# A minibinder for a CHAD domain-containing protein

A single tryptophan sits at one end of this site on a CHAD domain-containing protein from Nonomuraea. Beside it lie a short loop and a patch of leucines, bordered by arginines and glutamates. The structures and outcomes described here all come from computational prediction and assessment of the interface, and none is measured.

Target sequence: MIDEDLRTARQRAHRWEKLHRRRAAIAGLVCEARRKLDAAAVWDQEQVAVEETRLGSYRAVLATLDEELAKVGPARDLYEELLAREERRLASSADPRGAELLEIARLLAELEVELPAWERARSAGRAALRGQGAVGEFVRTVEALGMTMDGAVQEAGAVRGVVERLEERCRELGRLRRRLRARREEVLLG

Starting binder sequence: SDDDDDLTEEEREEADRLIREGAAEVAREQEEEEKMSEEEKRRSAGVIRTNRLMRRVYRILLR

In silico complex, binder last:
Amino acid sequence: MIDEDLRTARQRAHRWEKLHRRRAAIAGLVCEARRKLDAAAVWDQEQVAVEETRLGSYRAVLATLDEELAKVGPARDLYEELLAREERRLASSADPRGAELLEIARLLAELEVELPAWERARSAGRAALRGQGAVGEFVRTVEALGMTMDGAVQEAGAVRGVVERLEERCRELGRLRRRLRARREEVLLG
Amino acid sequence: SDDDDDLTEEEREEADRLIREGAAEVAREQEEEEKMSEEEKRRSAGVIRTNRLMRRVYRILLR
Repeated sequence: MIDEDLRTARQRAHRWEKLHRRRAAIAGLVCEARRKLDAAAVWDQEQVAVEETRLGSYRAVLATLDEELAKVGPARDLYEELLAREERRLASSADPRGAELLEIARLLAELEVELPAWERARSAGRAALRGQGAVGEFVRTVEALGMTMDGAVQEAGAVRGVVERLEERCRELGRLRRRLRARREEVLLG
Repeated sequence: SDDDDDLTEEEREEADRLIREGAAEVAREQEEEEKMSEEEKRRSAGVIRTNRLMRRVYRILLR
């Protein structure tokens, strides 16, 4: 009985994550369409119409996703509560899974400290590439992470190369966080 | 939908391959770290810290 409730809550929590990721992707497309619309030449009415149509479509999808997210959100909160309760139960027992859960929790906590620092550097680099951010701020952020900038940091090629490395690092750290969360679920539910 | 829980065998193999490749890369970076002077380590402290964290995560995931 409790396993059936937990399985149902897990399904809804996983659906929430899928919807949330899709919402983030569509929100990115909205931002891009708005940027293109703002940059469109006044005389290029065909381009304006294309971007306005895309913007309307993306906003409609966002509205649908928000409705679906609202439906599954309470179940996600329940799942997180059930997982936390089971985690506490195992940690207070002789079950060897408790030690593995503690190790995973420490690693996840460290990732939550590390990943934002890399994401901030990535954001600063993206802004610098768009001409919207100070290259000096980007350089300081990258140096604080212990990456070396070449002496020609003002060149767009050098900035782009560093940003590509930051993108790869953020992707890898995000992947590891997702895999650790999946491992935590396996330990808790398996 | 439940489709997210049903990775194809190909998708699962690719994910596992990426984890093994990442672990090998981080092990190689550990060897390079051991060759660094103290001043080099100081200048790279953030990268070294993150690489050490990643090695610990990979160890868990490959068990």

The binder has 63 residues, so any higher residue number belongs to the target, and the target's low-numbered residues are identified as they appear. Binder helix 2 runs from the tryptophan, W118, across L107, L111, L173, L176 and L180. Helix 1 passes R179, and the acidic N-terminal tail lies near the target's K18. Each candidate makes one mutation in the running best, initially the starting design, and is compared with it.

## The chain ends and the middle of helix 2

D2→S removes a charge from the binder's tail, where the aspartate has no persistent contact with the target. The candidate ranks about the same and is not kept. Serine finds no partner either, so there is little at the interface for this mutation to alter.

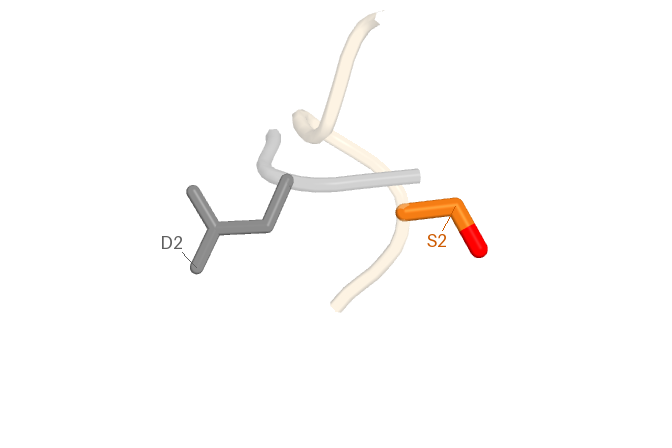
D2→S, with the old binder overlaid on the new pose, in the close-up colours of gray for the old side chain, orange for the new and blue for target residues, none of which is near enough to appear here. Only one of the repeated predictions is pictured each time, with dashes for its possible hydrogen bonds; the discussion ignores those that don't recur across predictions.

At the other end of the binder, R63→N replaces an arginine that forms a salt bridge with E103. The prediction comes out level, and R63 stays. Asparagine gives up the bridge and only grazes R183. An ion pair on a mobile terminus probably contributes little, since water competes for both charges.

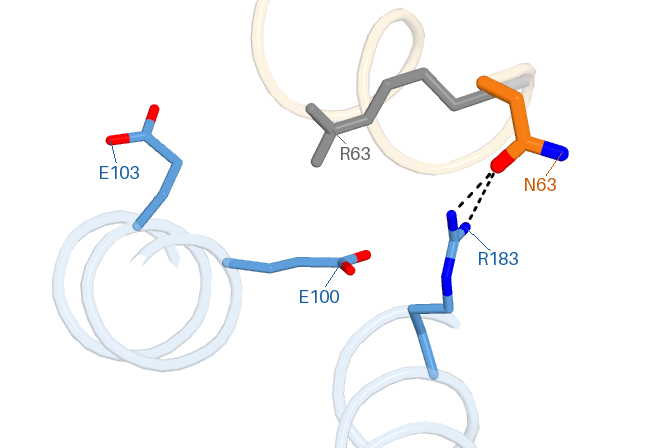
R63→N, shown with target residues E100, E103 and R183.

L53→A shortens a helix 2 side chain that rests against E110, L111 and E114. This candidate ranks far worse and is dropped. The prediction no longer places the binder reliably, so no new contacts can be read. Alanine suits a helix well, which suggests that the loss comes from removing the bulk that covers L111 and the nonpolar stems of the glutamates.

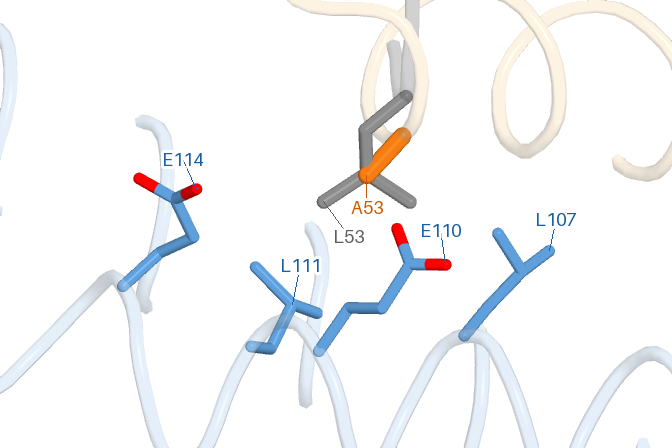
L53→A, shown with target residues L107, E110, L111 and E114.

S1→M puts a longer, nonpolar side chain on the binder's first residue, which makes no lasting target contact. The ranking is essentially unchanged, and the serine is retained. Methionine also stays clear of the target, with no surface there to bury itself against.

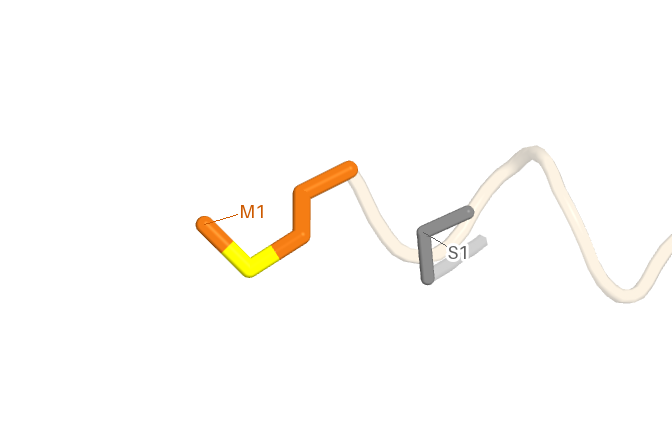
S1→M, with the old binder superimposed on the new pose and no target residue close enough to draw.

D5→L changes a tail aspartate that just brushes the target's H14. It comes out neither ahead nor behind and is not adopted. Leucine does settle against the target's H14 and K18, but shallow contact from a flexible tail may be too transient to matter.

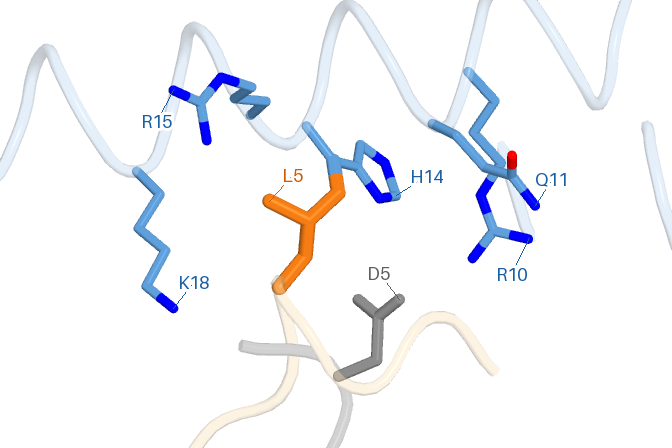
D5→L, shown with target residues R10, Q11, H14, R15 and K18.

Next door, D4→E lengthens a binder side chain that leans on the target's K18. The candidate ranks level with the running best, which stands. Glutamate keeps both the charge and the contact, and its extra reach brings no new partner.

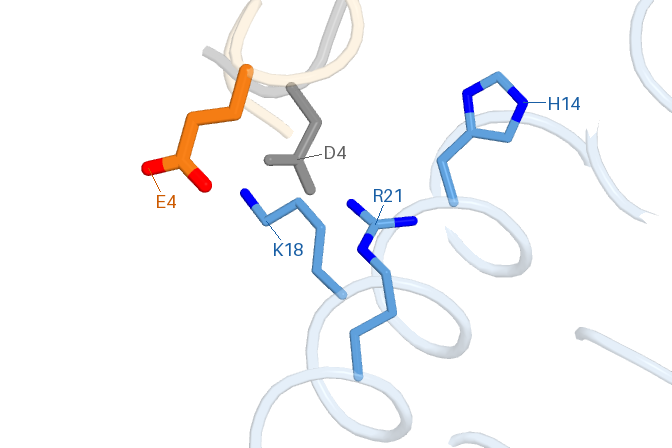
D4→E, shown with target residues H14, K18 and R21.

V57→P alters the helix 2 residue nestled among L107, L176 and L180. It comes out far behind in the prediction and is discarded. No dependable binding pose emerges. Proline lacks the backbone NH needed for helical hydrogen bonding and tends to kink a helix, so it likely disturbs the neighbouring interface residues as well as this one.

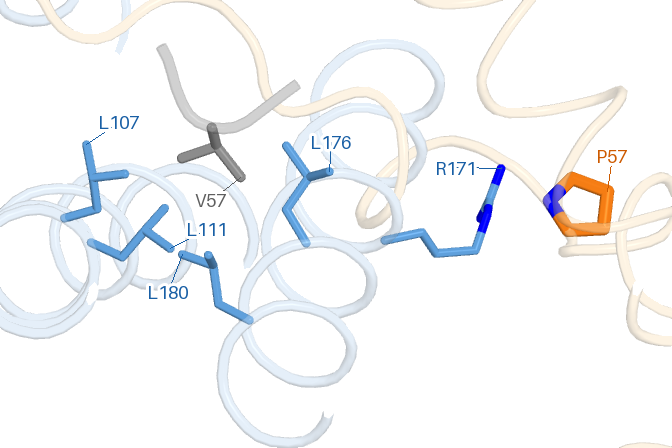
V57→P, with the variant overlaid on the earlier design's pose and target residues L107, L111, R171, L176 and L180 drawn.

## The start of helix 2 and the target's loop

V47→N makes a nonpolar binder position polar. The valine lies against W118, G146 and M147, while its backbone hydrogen-bonds to that of L145. The two designs rank about equally, so valine remains. Asparagine keeps the backbone bond and the G146 contact, loses W118 and M147, and adds a hydrogen bond to R169. The polar gain may roughly offset the lost packing.

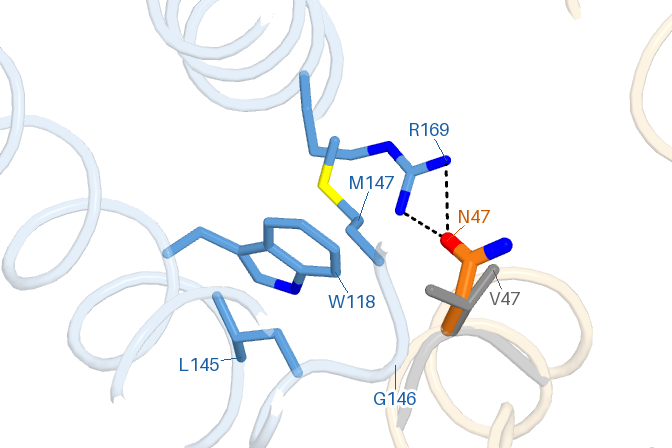
V47→N, shown with target residues W118, L145, G146, M147 and R169.

G46→A adds a methyl group where the binder only skims L145 and G146. The ranking hardly moves, and the mutation is left out. Alanine fits against L145, so there is room for it, but the extra contact is apparently too small to register.

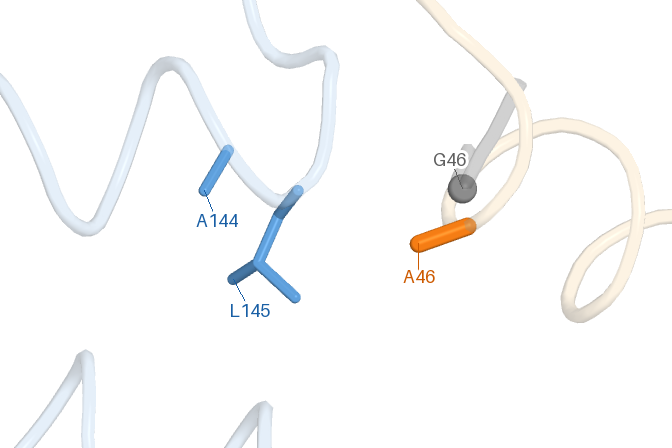
G46→A, shown with target residues A144 and L145.

S44→N places an amide near the start of helix 2, where serine has only a glancing contact with G146. This candidate ranks better and becomes the running best. Asparagine hydrogen-bonds to both the side chain and the backbone of T148.

The neighbouring contacts shift too. The backbones of binder G46 and V47 now hydrogen-bond to the G146 backbone, while V47 gives up its bond to L145 and its packing against G146. The amide probably reaches polar groups that serine cannot, securing this end of the helix in a closer fit with the loop.

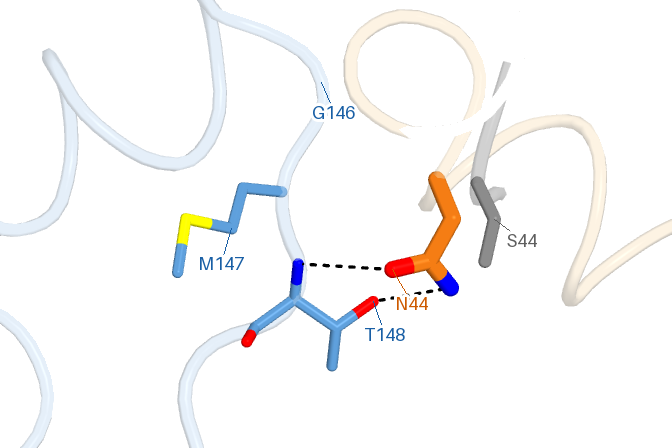
S44→N, shown with target residues G146, M147 and T148.

## The leucine patch and the edges of the site

V57→I enlarges the binder valine that sits among L107, L176 and L180. The prediction puts it on a par with the running best, and it is not carried forward. Isoleucine preserves those contacts and also reaches L111. Together with the proline result, this suggests that the position needs a nonpolar residue compatible with a helix, and that valine already supplies enough bulk.

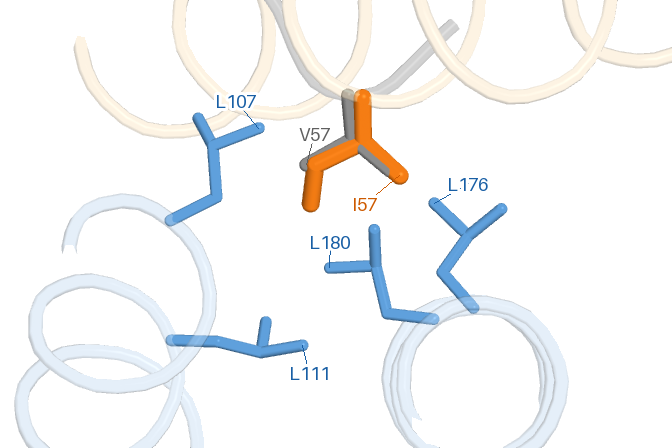
V57→I, shown with target residues L107, L111, L176 and L180.

L61→I moves the branch point of a binder side chain lying against R179 and L180. It ranks much the same, and leucine stays. Isoleucine holds both contacts, and binder I60 now meets L180, while backbone hydrogen bonds from binder A15 to R179 and from I60 to R183 disappear. Either isomer seems able to cover this end of the patch.

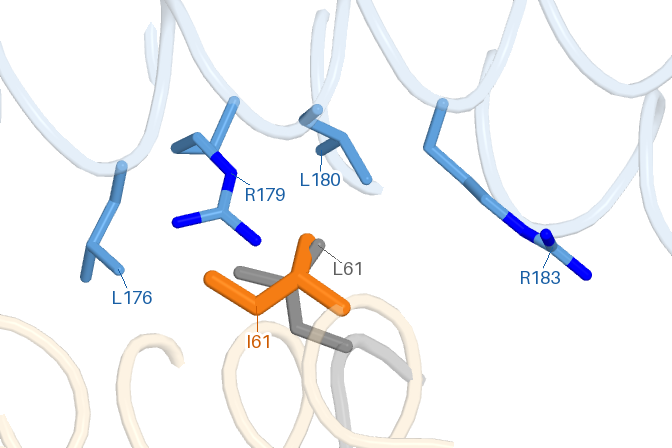
L61→I, shown with target residues L176, R179, L180 and R183.

D3→Q neutralizes a tail residue that has no regular partner on the target in the running best. The outcome is a tie, so D3 is kept. Glutamine is likewise unengaged. The backbone of binder D4 picks up a hydrogen bond to the target's K18, with no evident benefit.

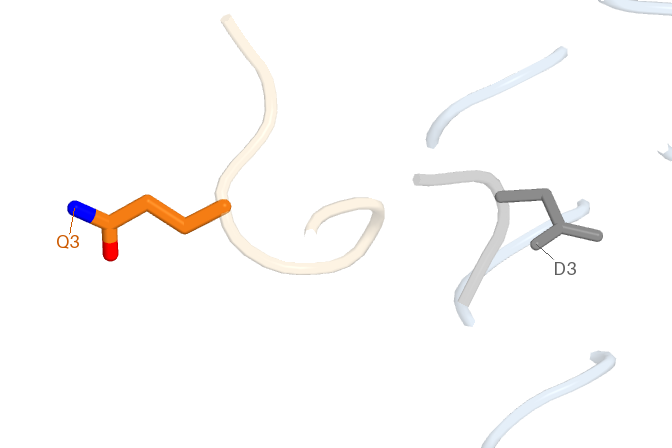
D3→Q, with the old binder overlaid on the new pose and no target residue within drawing range.

N44→L swaps the binder asparagine that hydrogen-bonds to T148 for a nonpolar residue of similar size. The candidate ranks worse, and N44 is retained. Leucine rests against M147 but cannot make the amide's hydrogen bonds. Binder G46 and V47 lose their backbone bonds to G146, V47 returns to L145, and the A15 backbone lets go of R179. A new hydrogen bond from binder R43 to T148 evidently does not compensate. With serine and leucine both ranking below asparagine, the position appears to need reach and hydrogen bonding together.

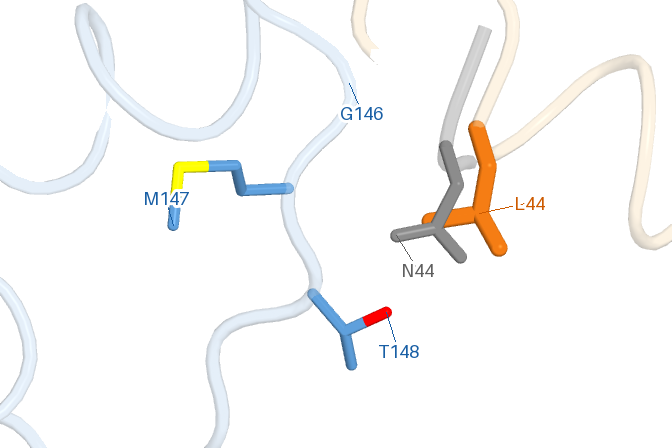
N44→L, shown with target residues G146, M147 and T148.

## Helix 1 and the charged rim

D16→S removes the helix 1 carboxylate that forms a salt bridge with R179. The design ranks about where it did, and the aspartate stays. Serine makes no sustained target contact, so this particular bridge looks dispensable, perhaps because it is exposed to water.

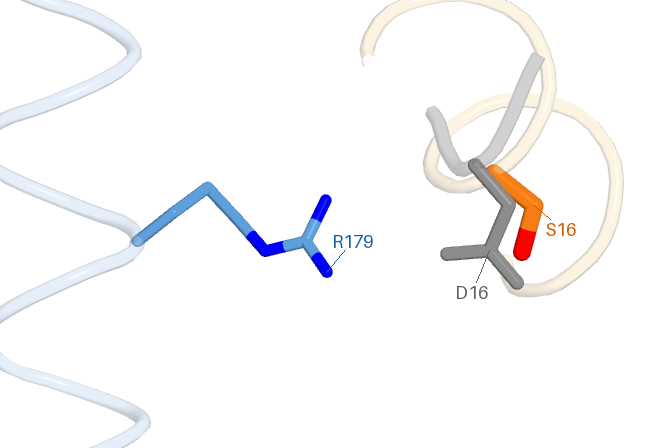
D16→S, shown with target residue R179.

One position earlier, A15→D introduces a carboxylate where the binder's alanine engages R179 only through a backbone hydrogen bond. It comes out ahead in the prediction and takes over as the running best, with N44 still in place. The aspartate lies against R175 and forms salt bridges with R175, R178 and R179, and binder I19 gains contact with R175.

The likely advantage is placement. D15 faces into a cluster of positive charge, whereas neighbouring D16 reaches only R179 at its edge.

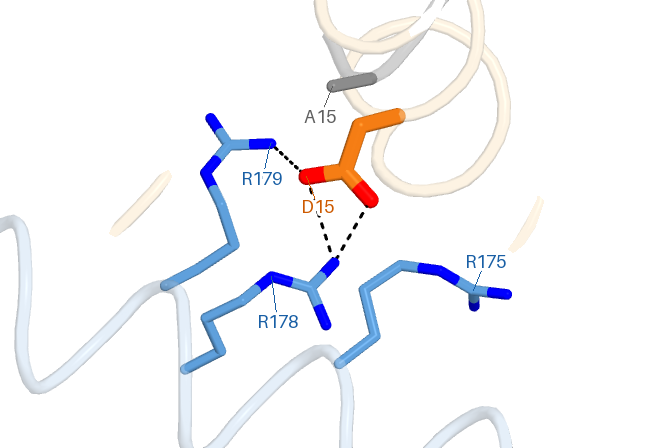
A15→D, shown with target residues R175, R178 and R179.

D6→E extends a tail residue that is in marginal contact with the target's R21. The ranking shows no real change, and the mutation is not taken up. Despite its greater length, glutamate has no stable contact with the target, which fits the picture of a loosely held tail.

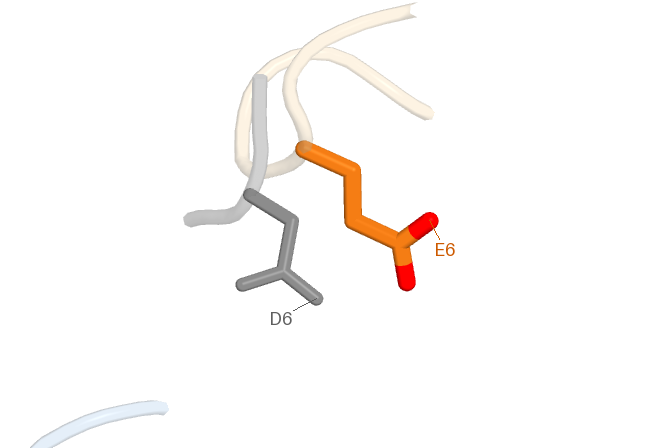
D6→E, with no target residue near enough to be shown.

R56→L replaces a helix 2 arginine that lies along L107 and forms a salt bridge with E110. The candidate ranks alongside the running best, so R56 remains. Leucine keeps the L107 contact without the bridge. Elsewhere in the binder, L53 gains contact with L107, while T50 loses R169 and L61 loses L180. Covering L107 may be the main job here, and either a leucine or the stem of an arginine can do it.

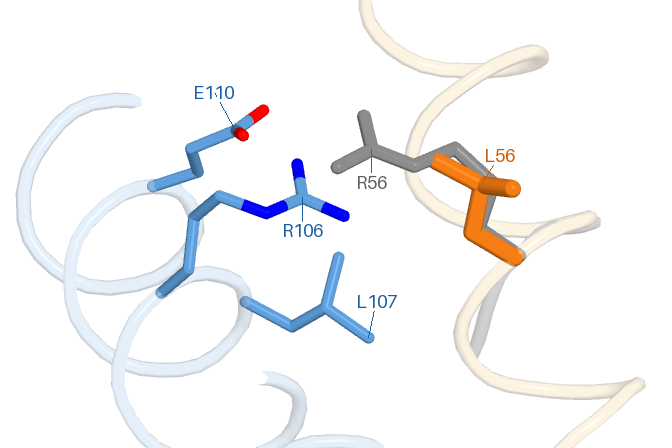
R56→L, shown with target residues R106, L107 and E110.

## The complete interface

The overall best design carries S44→N + A15→D and ranks far better than the start, with a confidently predicted interface. Each mutation came out ahead in its own step, though D15 is only tested with N44 present.

Final binder sequence: SDDDDDLTEEEREEDDRLIREGAAEVAREQEEEEKMSEEEKRRNAGVIRTNRLMRRVYRILLR

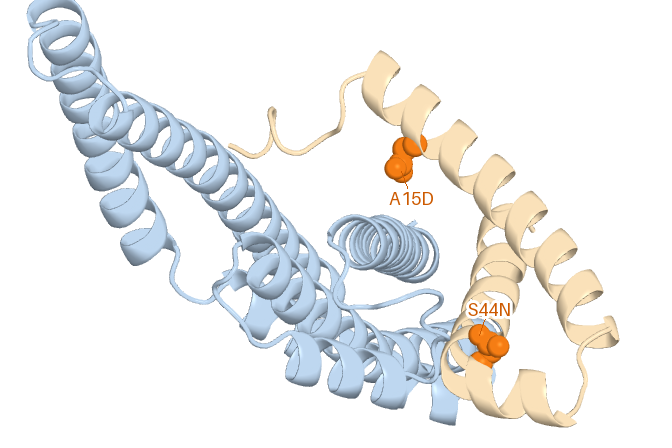
The whole final complex, with the target in pale blue, the binder in pale orange and the side chains that differ from the start as orange spheres.

## What this target wants

The predictions favor an unbroken helix laid across the target's leucines. Binder position 53 needs nonpolar bulk like that of leucine, and position 57 accepts valine or isoleucine. Position 61 takes leucine or isoleucine, and 56 takes arginine or leucine. Binder T50, N51, M54 and Y58 also line this face, with T50 hydrogen-bonding to W118 and E114, but their importance is untested.

Around that core, the predictions favor polar side chains placed where they can engage several groups at once: an asparagine at binder position 44 for T148, and an aspartate at 15 for R175, R178 and R179. The isolated salt bridges from binder positions 16, 56 and 63 can each be given up with little predicted effect. Tail mutations also leave the ranking unchanged, although the final model pairs binder D3 with the target's K18 and D4 with its R22. Binder E25 sits near the like-charged E172, a possible repulsion that no candidate tests.

The changes to avoid, on these predictions, are shrinking binder position 53 to alanine, putting proline into the helix at 57, and trading the hydrogen bonds at 44 for nonpolar contact.